# Fitting a nanobody to a Knr4/Smi1-like protein

How do you bind a surface where oily side chains sit right beside charged ones? Covering the hydrophobic groups is favorable, but it can strip water from their polar neighbors, which then need new partners. That is the problem posed by our target, a Knr4/Smi1-like domain-containing protein from Pandoraea.

Here is the target: MANIDWTSYGIAQGESASEDAIAALEQRLGYPLPPAYVDLARFCNGASPEISEFRVADFATCISDFFEISTTPDLFTVLWYLRPQAMNLPSQFVPIARDPIGGMILLNYETIPPTVEFLDQATGKIHFVSSSFESFVTNWHE

And here is our starting nanobody: QVQLQESGGGLVQAGGSLRLSCAASGSIIRNNAMGWYRQAPGKQREFVAISYRRLRRSAGSVKGRFTISRDNAKNTVYLQMNSLEPEDTAVYYCNVEIRFINYWGQGTQVTVSA

In silico complex, binder last:
């Protein structure tokens, strides 16, 4: 159970993702979303944390924006990036956020719960980041 | 109205240094990603460096030689380019992204002679 204080990462409470949108996304995926990720979307859909730096191999990056969980696909929603023409990724990958240069934070459903991975847009490489979404968030730093 | 003005380009011998500046209109750089990209003739525009919040990152090809910095009070982003090589010759573009929309300056030419 996630007991994350989102305001400690500089996320103010915002619009909540609707329960219908969360359920529709889980049904589309065929997998449950991580509880901490759902908690974030309920606290602030499309959050932009002020503190979210994390290590990727030999460099650091951060989150510029989480995609919104919404039933309408727009370029700032998860559904947009699940379209085959958007990312050209194997189906176990779910883009949930981006970094400031267009790299993608992914859930990898090769396992359940999914791991967190990073697609480096400059190289096209996918890197392992964390064993779970909750661990990913709790390792965020300034 | 987002306006970006690059300056500081020019001709320099290999091994030299240049400092590029990008002045932005309004107070928009504090909370937005500001970056440098470059495009050599016949090539695609490629990432050089990004500044976002406390993150400062350069592309692998220029790591250790190019450093991005910003001055929020002046709404200005800088690219310090050291140990320049002929393959760094390109037009350098300043970029800001606001709400998933990318804005670009007109570019400044950097030419590195052997």
């Amino acid at each position: 159970m996630a007991n994350i204080d989102w305001t400690s990462y500089g996320i103010a409470q915002g619009e909540s993702a609707s329960e219908d949108a969360i359920a529709a996304l889980e049904q589309r995926l065929g997998y449950p979303l991580p509880p901490a990720y759902v908690d974030l979307a309920r606290f602030c859909n499309g959050a932009s944390p002020e503190i979210s730096e994390f290590r990727v191999a030999d460099f650091a990056t951060c989150i510029s924006d989480f995609f919104e969980i919404s039933t309408t696909p727009d370029l700032f929603t998860v559904l947009w990036y699940l379209r085959p023409q958007a990312m050209n990724l194997p189906s176990q990958f779910v883009p949930i956020a981006r970094d400031p240069i267009g790299g993608m934070i992914l859930l990898n459903y090769e396992t359940i719960p999914p791991t967190v991975e990073f697609l480096d847009q400059a190289t096209g490489k996918i890197h392992f980041v964390s064993s779970s979404f909750e661990s990913f968030v709790t390792n965020w730093h300034e | 109205q987002v306006q970006l003005q690059e300056s500081g380009g020019g001709l320099v011998q290999a091994g030299g240094s240049l400092r590029l500046s990008c002045a932005a209109s309004g107070s928009i750089i504090r909370n937005n990603a500001m970056g440098w990209y470059r495009q050599a003739p016949g090539k695609q525009r490629e990432f050089v460096a990004i500044s976002y919040r406390r993150l400062r990152r350069s592309a692998g090809s220029v790591k250790g030689r190019f450093t991005i910095s910003r001055d929020n009070a002046k709404n200005t982003v800088y690219l310090q380019m050291n140990s320049l090589e002929p393959e760094d010759t390109a037009v350098y573009y300043c970029n800001v992204e606001i709400r998933f929309i990318n804005y670009w300056g007109q570019g400044t030419q950097v030419t590195v002679s052997a």

Every structure and binding outcome we discuss is computed, not measured. Numbering runs sequentially along each chain, not by an antibody scheme.

At the start, the binder's CDR2 loop lies against the target's F59 to S64 stretch, while CDR3 reaches the area around the target's F76 and R98. Each variant is made from the best design so far, which we call the template.

## 1. A33L + R57K + F100N

The bottom line on A33L + R57K + F100N is much poorer predicted binding. The variant cannot be placed reliably, so we reason from the old contacts. The binder's F100 rests against the target's D65, F67, L75, F76 and R98, a patch that a small, polar asparagine would probably cover badly. Lysine may also disturb R57's salt bridges to the target's D99 and D120, and leucine may crowd the target's P100. We keep the starting design.

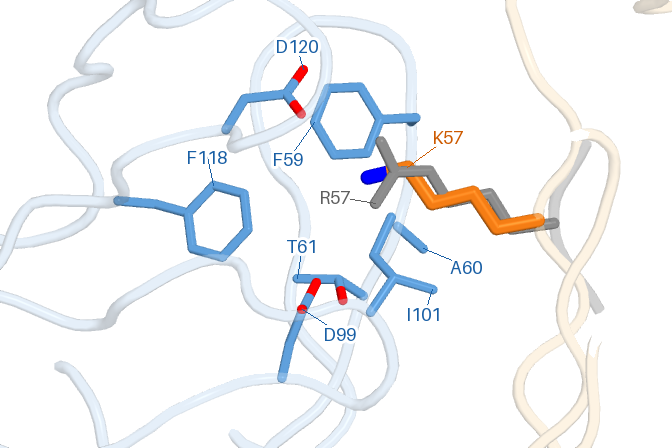
R57K is overlaid on the template's pose, with the old side chain gray, the new one orange, and target residues including F59, D99 and D120 blue. Here and below, any dashes link polar atoms that lie close in one sampled model; the discussion ignores those that don't recur across predictions.

## 2. L55F + R99N + F100Y

Note that L55F + R99N + F100Y improves predicted affinity. Phenylalanine keeps leucine's contacts with the target's A60, T61 and C62 and extends to E53, plausibly because a flat ring covers more of the strand surface. N99 grazes the target's F76, where arginine had no lasting contact, and Y100 adds hydrogen bonds to the target's D65 and R98.

Elsewhere, the binder's R30 gains a salt bridge to the target's E50, while the binder's R57 loses its bridges. We cannot divide the credit, and all three mutations enter the template.

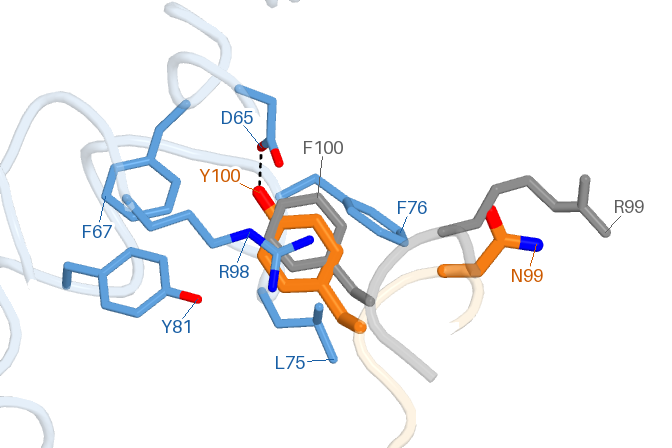
F100Y and R99N are shown with the target's D65, F76 and R98.

## 3. Y52L + R53P + Y100G

If the binder takes on Y52L + R53P + Y100G, its engagement is predicted to be severely impaired. No trustworthy complex emerges. In the template, Y52 hydrogen-bonds to the target's S48 and S64, and R53 to the target's S48 and P49. Neither leucine nor proline has a side chain that can do this, and glycine removes the ring at position 100 altogether. Any of these losses could matter.

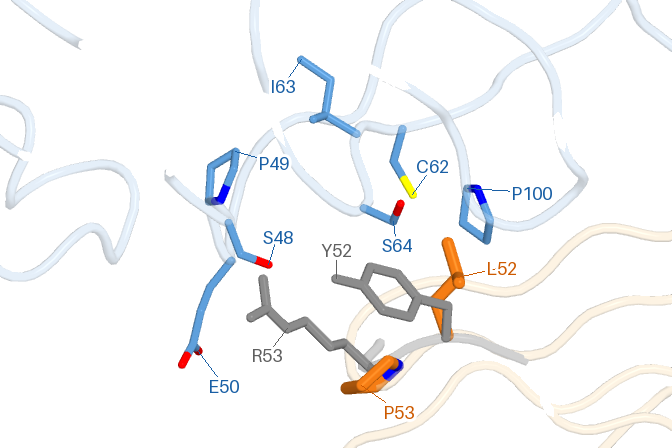
Y52L and R53P are overlaid on the template's pose near the target's S48, P49 and S64.

## 4. N31S + E97D

As a result of N31S + E97D, predicted affinity rises. Binder position 31 has no persistent contact before or after, and aspartate keeps glutamate's salt bridge to the target's R98. The shorter acid may give up less freedom in forming that pair, but the contacts themselves do not explain the gain. Both mutations go forward.

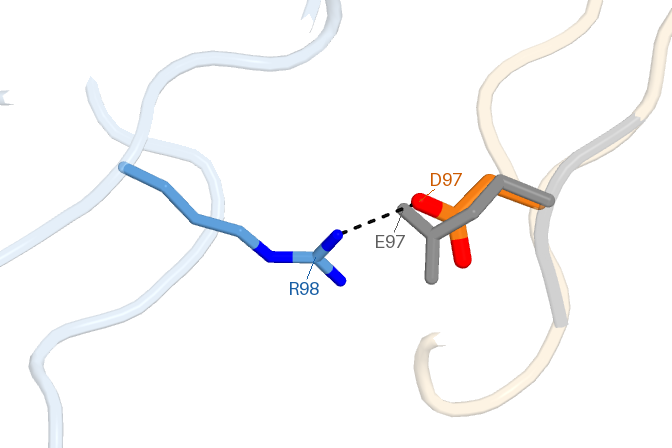
E97D is shown beside the target's R98.

## 5. R57I + Y100F

For R57I + Y100F, the bottom line is poorer modeled binding. The binder's R57 lies along the target's F59 and I101 and hydrogen-bonds to the backbone of A60. Isoleucine, shorter and nonpolar, only brushes A60 and I101. F100 keeps the ring's packing but gives up the hydrogen bond to the target's D65. Either loss could be responsible, and the template stays.

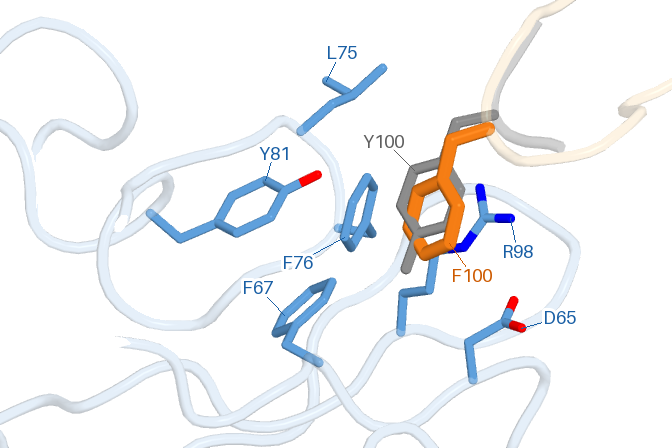
Y100F is shown among the target's D65, F67, L75 and F76.

## 6. Y52F + Y100F

With Y52F + Y100F, note that predicted affinity stays about where it is. Removing both hydroxyls costs these side chains their hydrogen bonds to the target's S48, S64 and D65, yet both rings keep their packing partners. This suggests that the rings matter more than the hydroxyls, and it makes R57I the likelier problem in variant 5. Neither mutation is adopted here.

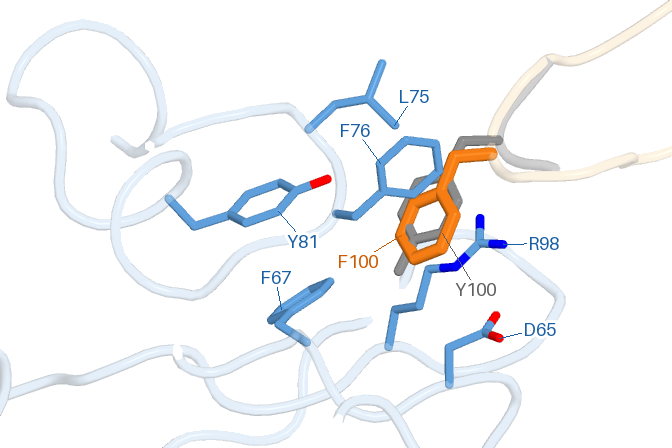
Y100F appears with the target's D65, F76 and R98.

## 7. R53H + R57W + N99S

Give the binder R53H + R57W + N99S, and its engagement is expected to fall sharply. We have no dependable pose to inspect. Histidine is shorter than arginine and mostly neutral, so it probably cannot maintain R53's salt bridge to the target's E50. Rigid tryptophan may fit poorly by the target's F59 and I101, while N99 has only a glancing contact to lose. The template is unchanged.

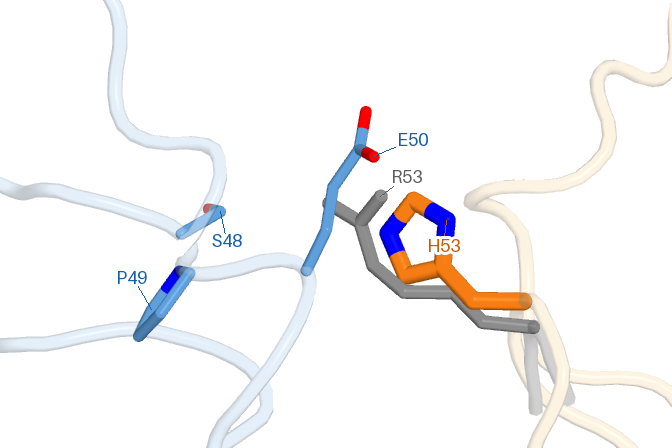
R53H is shown with the target's S48, P49 and E50.

## 8. I29S + Y100F

Through I29S + Y100F, the binder gains predicted affinity. Its position 29 makes no lasting contact either way, and F100 again keeps the packing without the hydrogen bond. The binder's N99 now settles against the target's F76, and its R53 regains a hydrogen bond to the backbone of the target's P49.

Since the earlier variants with Y100F bring no gain, serine may be helping indirectly, perhaps by suiting a loop better than oily isoleucine does. Both mutations join the template.

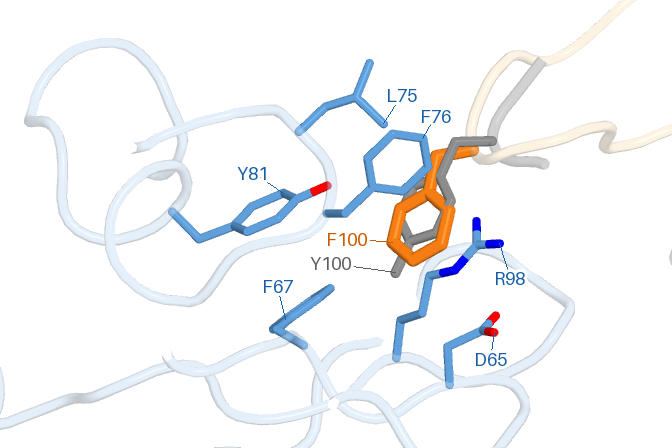
Y100F is drawn beside the target's F67, L75, F76 and Y81.

## 9. R53F + F55W + F100P

The verdict on R53F + F55W + F100P is far poorer predicted binding. The variant finds no convincing position on the target. Phenylalanine lacks the charge and hydrogen-bond donors that R53 offers the target's S48 to E50 loop. Tryptophan may be too bulky beside the target's C62, and proline both removes an aromatic ring and constrains CDR3. We cannot separate these effects, and we keep the template.

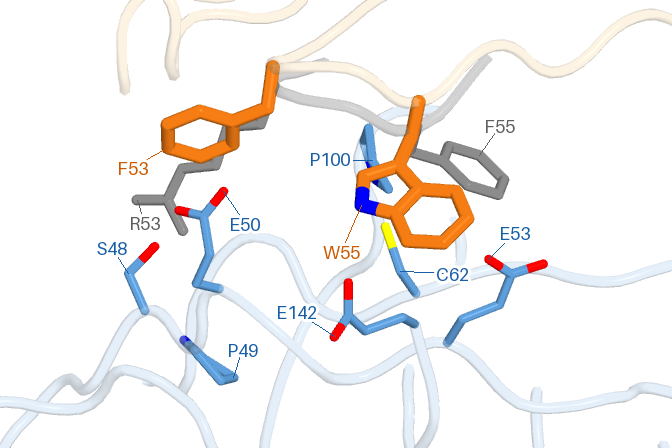
F55W and R53F are overlaid on the template's pose near the target's S48, E50, E53 and C62.

## 10. R30N + F100V

Note that R30N + F100V greatly weakens computed affinity. Neutral asparagine loses R30's salt bridge to the target's E50. Valine still touches the target's L75, F76 and R98 but no longer reaches D65 or F67. This patch may need size as well as hydrophobicity, although the lost charge pair could also account for the drop. Both mutations are set aside.

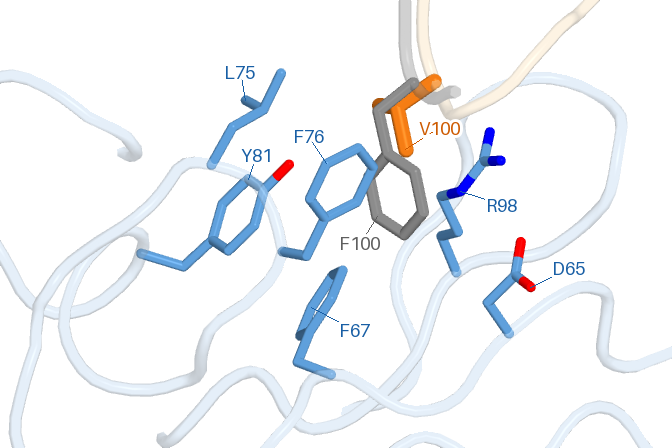
F100V is shown with the target's D65, F67, L75, F76 and R98.

## 11. A33P + Y52F + R54S

If the binder takes on A33P + Y52F + R54S, its engagement is expected to be roughly preserved. Proline sits against the target's P100 just as alanine does. F52 loses tyrosine's hydrogen bonds but still covers the target's C62, S64 and P100. Serine gives up R54's salt bridges to the target's E50 and E142, which may be worth little if water competes well for those charges. The template stands.

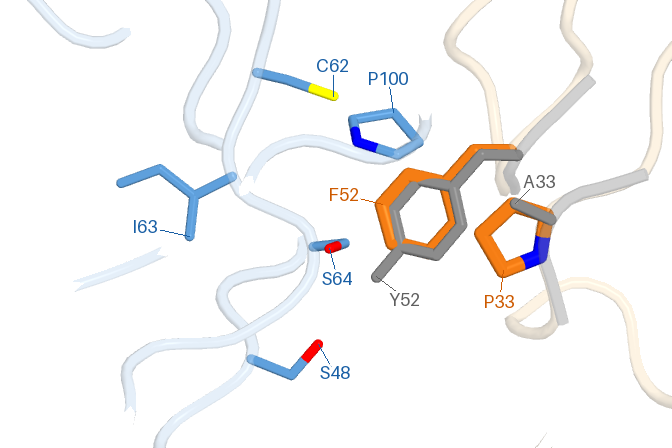
Y52F and A33P are shown with the target's C62, S64 and P100.

## 12. R53M + F55W

As a result of R53M + F55W, much predicted affinity is lost. Methionine is long and flexible like arginine, but it merely skims the target's E50, with no salt bridge and no hydrogen bonds to S48 or P49. Tryptophan keeps the target's T61 and C62 but trades E53 and A60 for P100.

The binder's A33 and Y52 also lose contacts, which suggests that the disturbance spreads beyond the mutated positions. Neither mutation is kept.

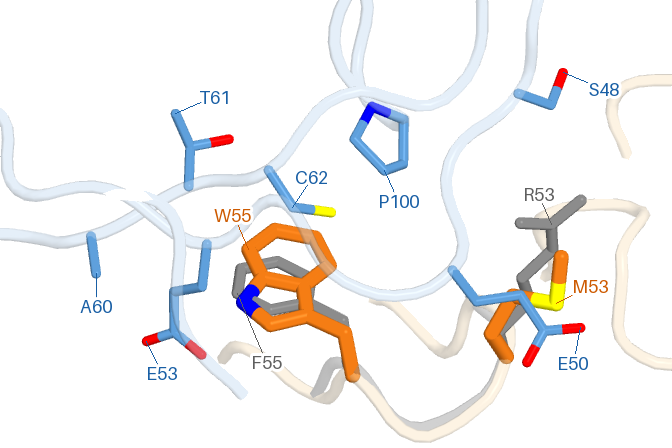
F55W and R53M are shown with the target's S48, E50, C62 and P100.

## 13. F55L + N99Q

The bottom line on F55L + N99Q is weaker predicted binding. Leucine here touches only the target's C62, whereas phenylalanine also covers E53, A60 and T61. Glutamine, although longer than asparagine, loses the contact with the target's F76. This agrees with variant 2, but the same two positions again change together, so neither is isolated. The template retains F55 and N99.

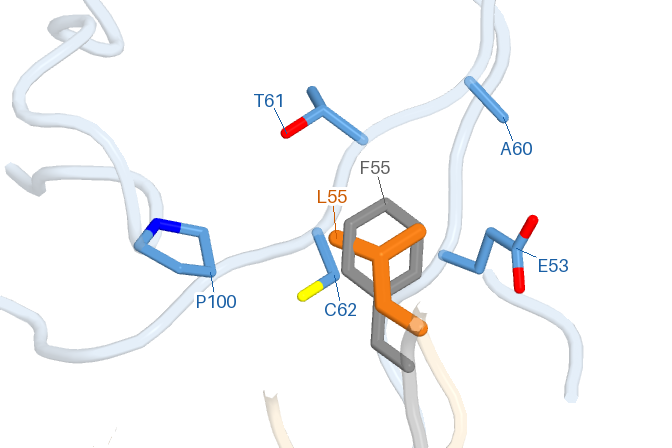
F55L is shown with the target's E53, A60, T61 and C62.

## 14. S31N + R54S

Notice that S31N + R54S leaves modeled affinity essentially as it is. Binder position 31 still has no stable partner, and the binder again tolerates losing R54's salt bridges to the target's E50 and E142. A salt bridge can appear in a model and seemingly contribute little. Restoring N31 without evident cost also hints that E97D drives the gain in variant 4. We stay with the template.

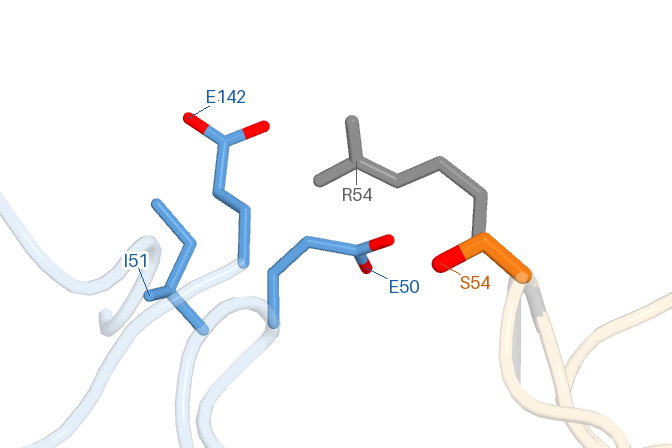
R54S is shown with the target's E50, I51 and E142.

## 15. Y52F + R57Y + D97G

Should the binder take on Y52F + R57Y + D97G, its engagement is predicted to suffer badly. Glycine erases D97's salt bridge to the target's R98 and may loosen CDR3, since the binder's N99 also leaves the target's F76. Y57 keeps the target's F59 but loses I101. F52 packs without hydrogen bonds, as it does in two neutral variants, so suspicion falls on the other mutations. None goes forward.

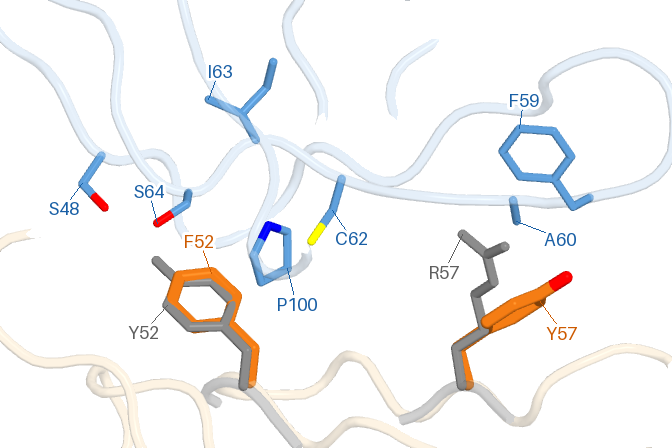
Y52F and R57Y are shown with the target's F59, C62, S64 and P100.

## 16. R30Q + R57Y

Following R30Q + R57Y, predicted affinity drops steeply. Glutamine loses R30's salt bridge to the target's E50, and the binder's R53 loses its own bridge to that acid. This time Y57 keeps the target's I101 but loses F59, so in neither variant does tyrosine span both as arginine does. Both mutations are plausible causes, and the template remains.

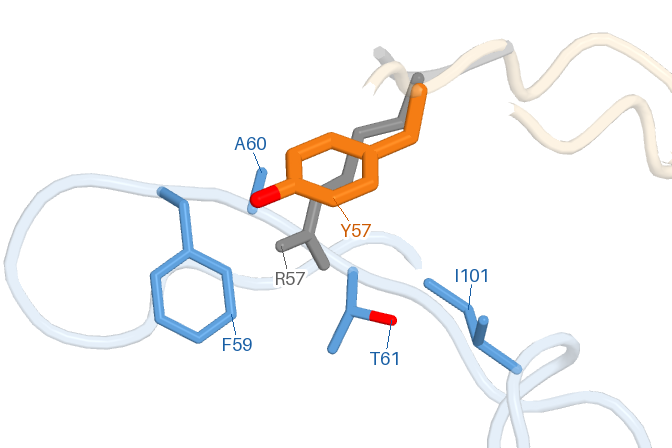
R57Y is shown with the target's F59, A60, T61 and I101.

## What this target wants

The best design overall is variant 8, which is predicted to bind far better than the start. It carries I29S + N31S + L55F + E97D + R99N, with position 100 back at its original phenylalanine.

Here is its sequence: QVQLQESGGGLVQAGGSLRLSCAASGSISRSNAMGWYRQAPGKQREFVAISYRRFRRSAGSVKGRFTISRDNAKNTVYLQMNSLEPEDTAVYYCNVDINFINYWGQGTQVTVSA

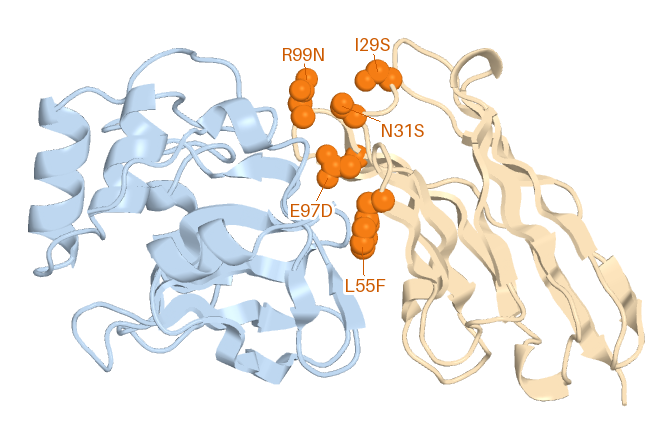
The final complex has the target in pale blue and the binder in pale orange, with side chains that differ from the start as orange spheres.

Because the mutations come in groups, our lessons about single positions are inferences. The predictions favor aromatic rings at three binder positions. Position 52 takes tyrosine or phenylalanine against the target's C62 and P100, position 55 takes phenylalanine over the target's A60 to C62, and position 100 takes phenylalanine or tyrosine against the target's F67, L75 and F76.

Around those rings, the predictions favor particular charged side chains. The binder's R30 and R53 pair with the target's E50, and R53 also hydrogen-bonds to that loop. An acid at binder position 97, probably best as aspartate, meets the target's R98. The binder's long R57 spans the target's F59 and I101, and its N99 rests on the target's F76.

The binder's R54 and the tyrosine hydroxyls at 52 and 100 look dispensable, and position 31 accepts serine or asparagine. The changes to avoid, as far as these models go, are removing any of the three rings, enlarging F55 to tryptophan, dropping the acid at 97, and replacing the arginines at 30, 53 or 57.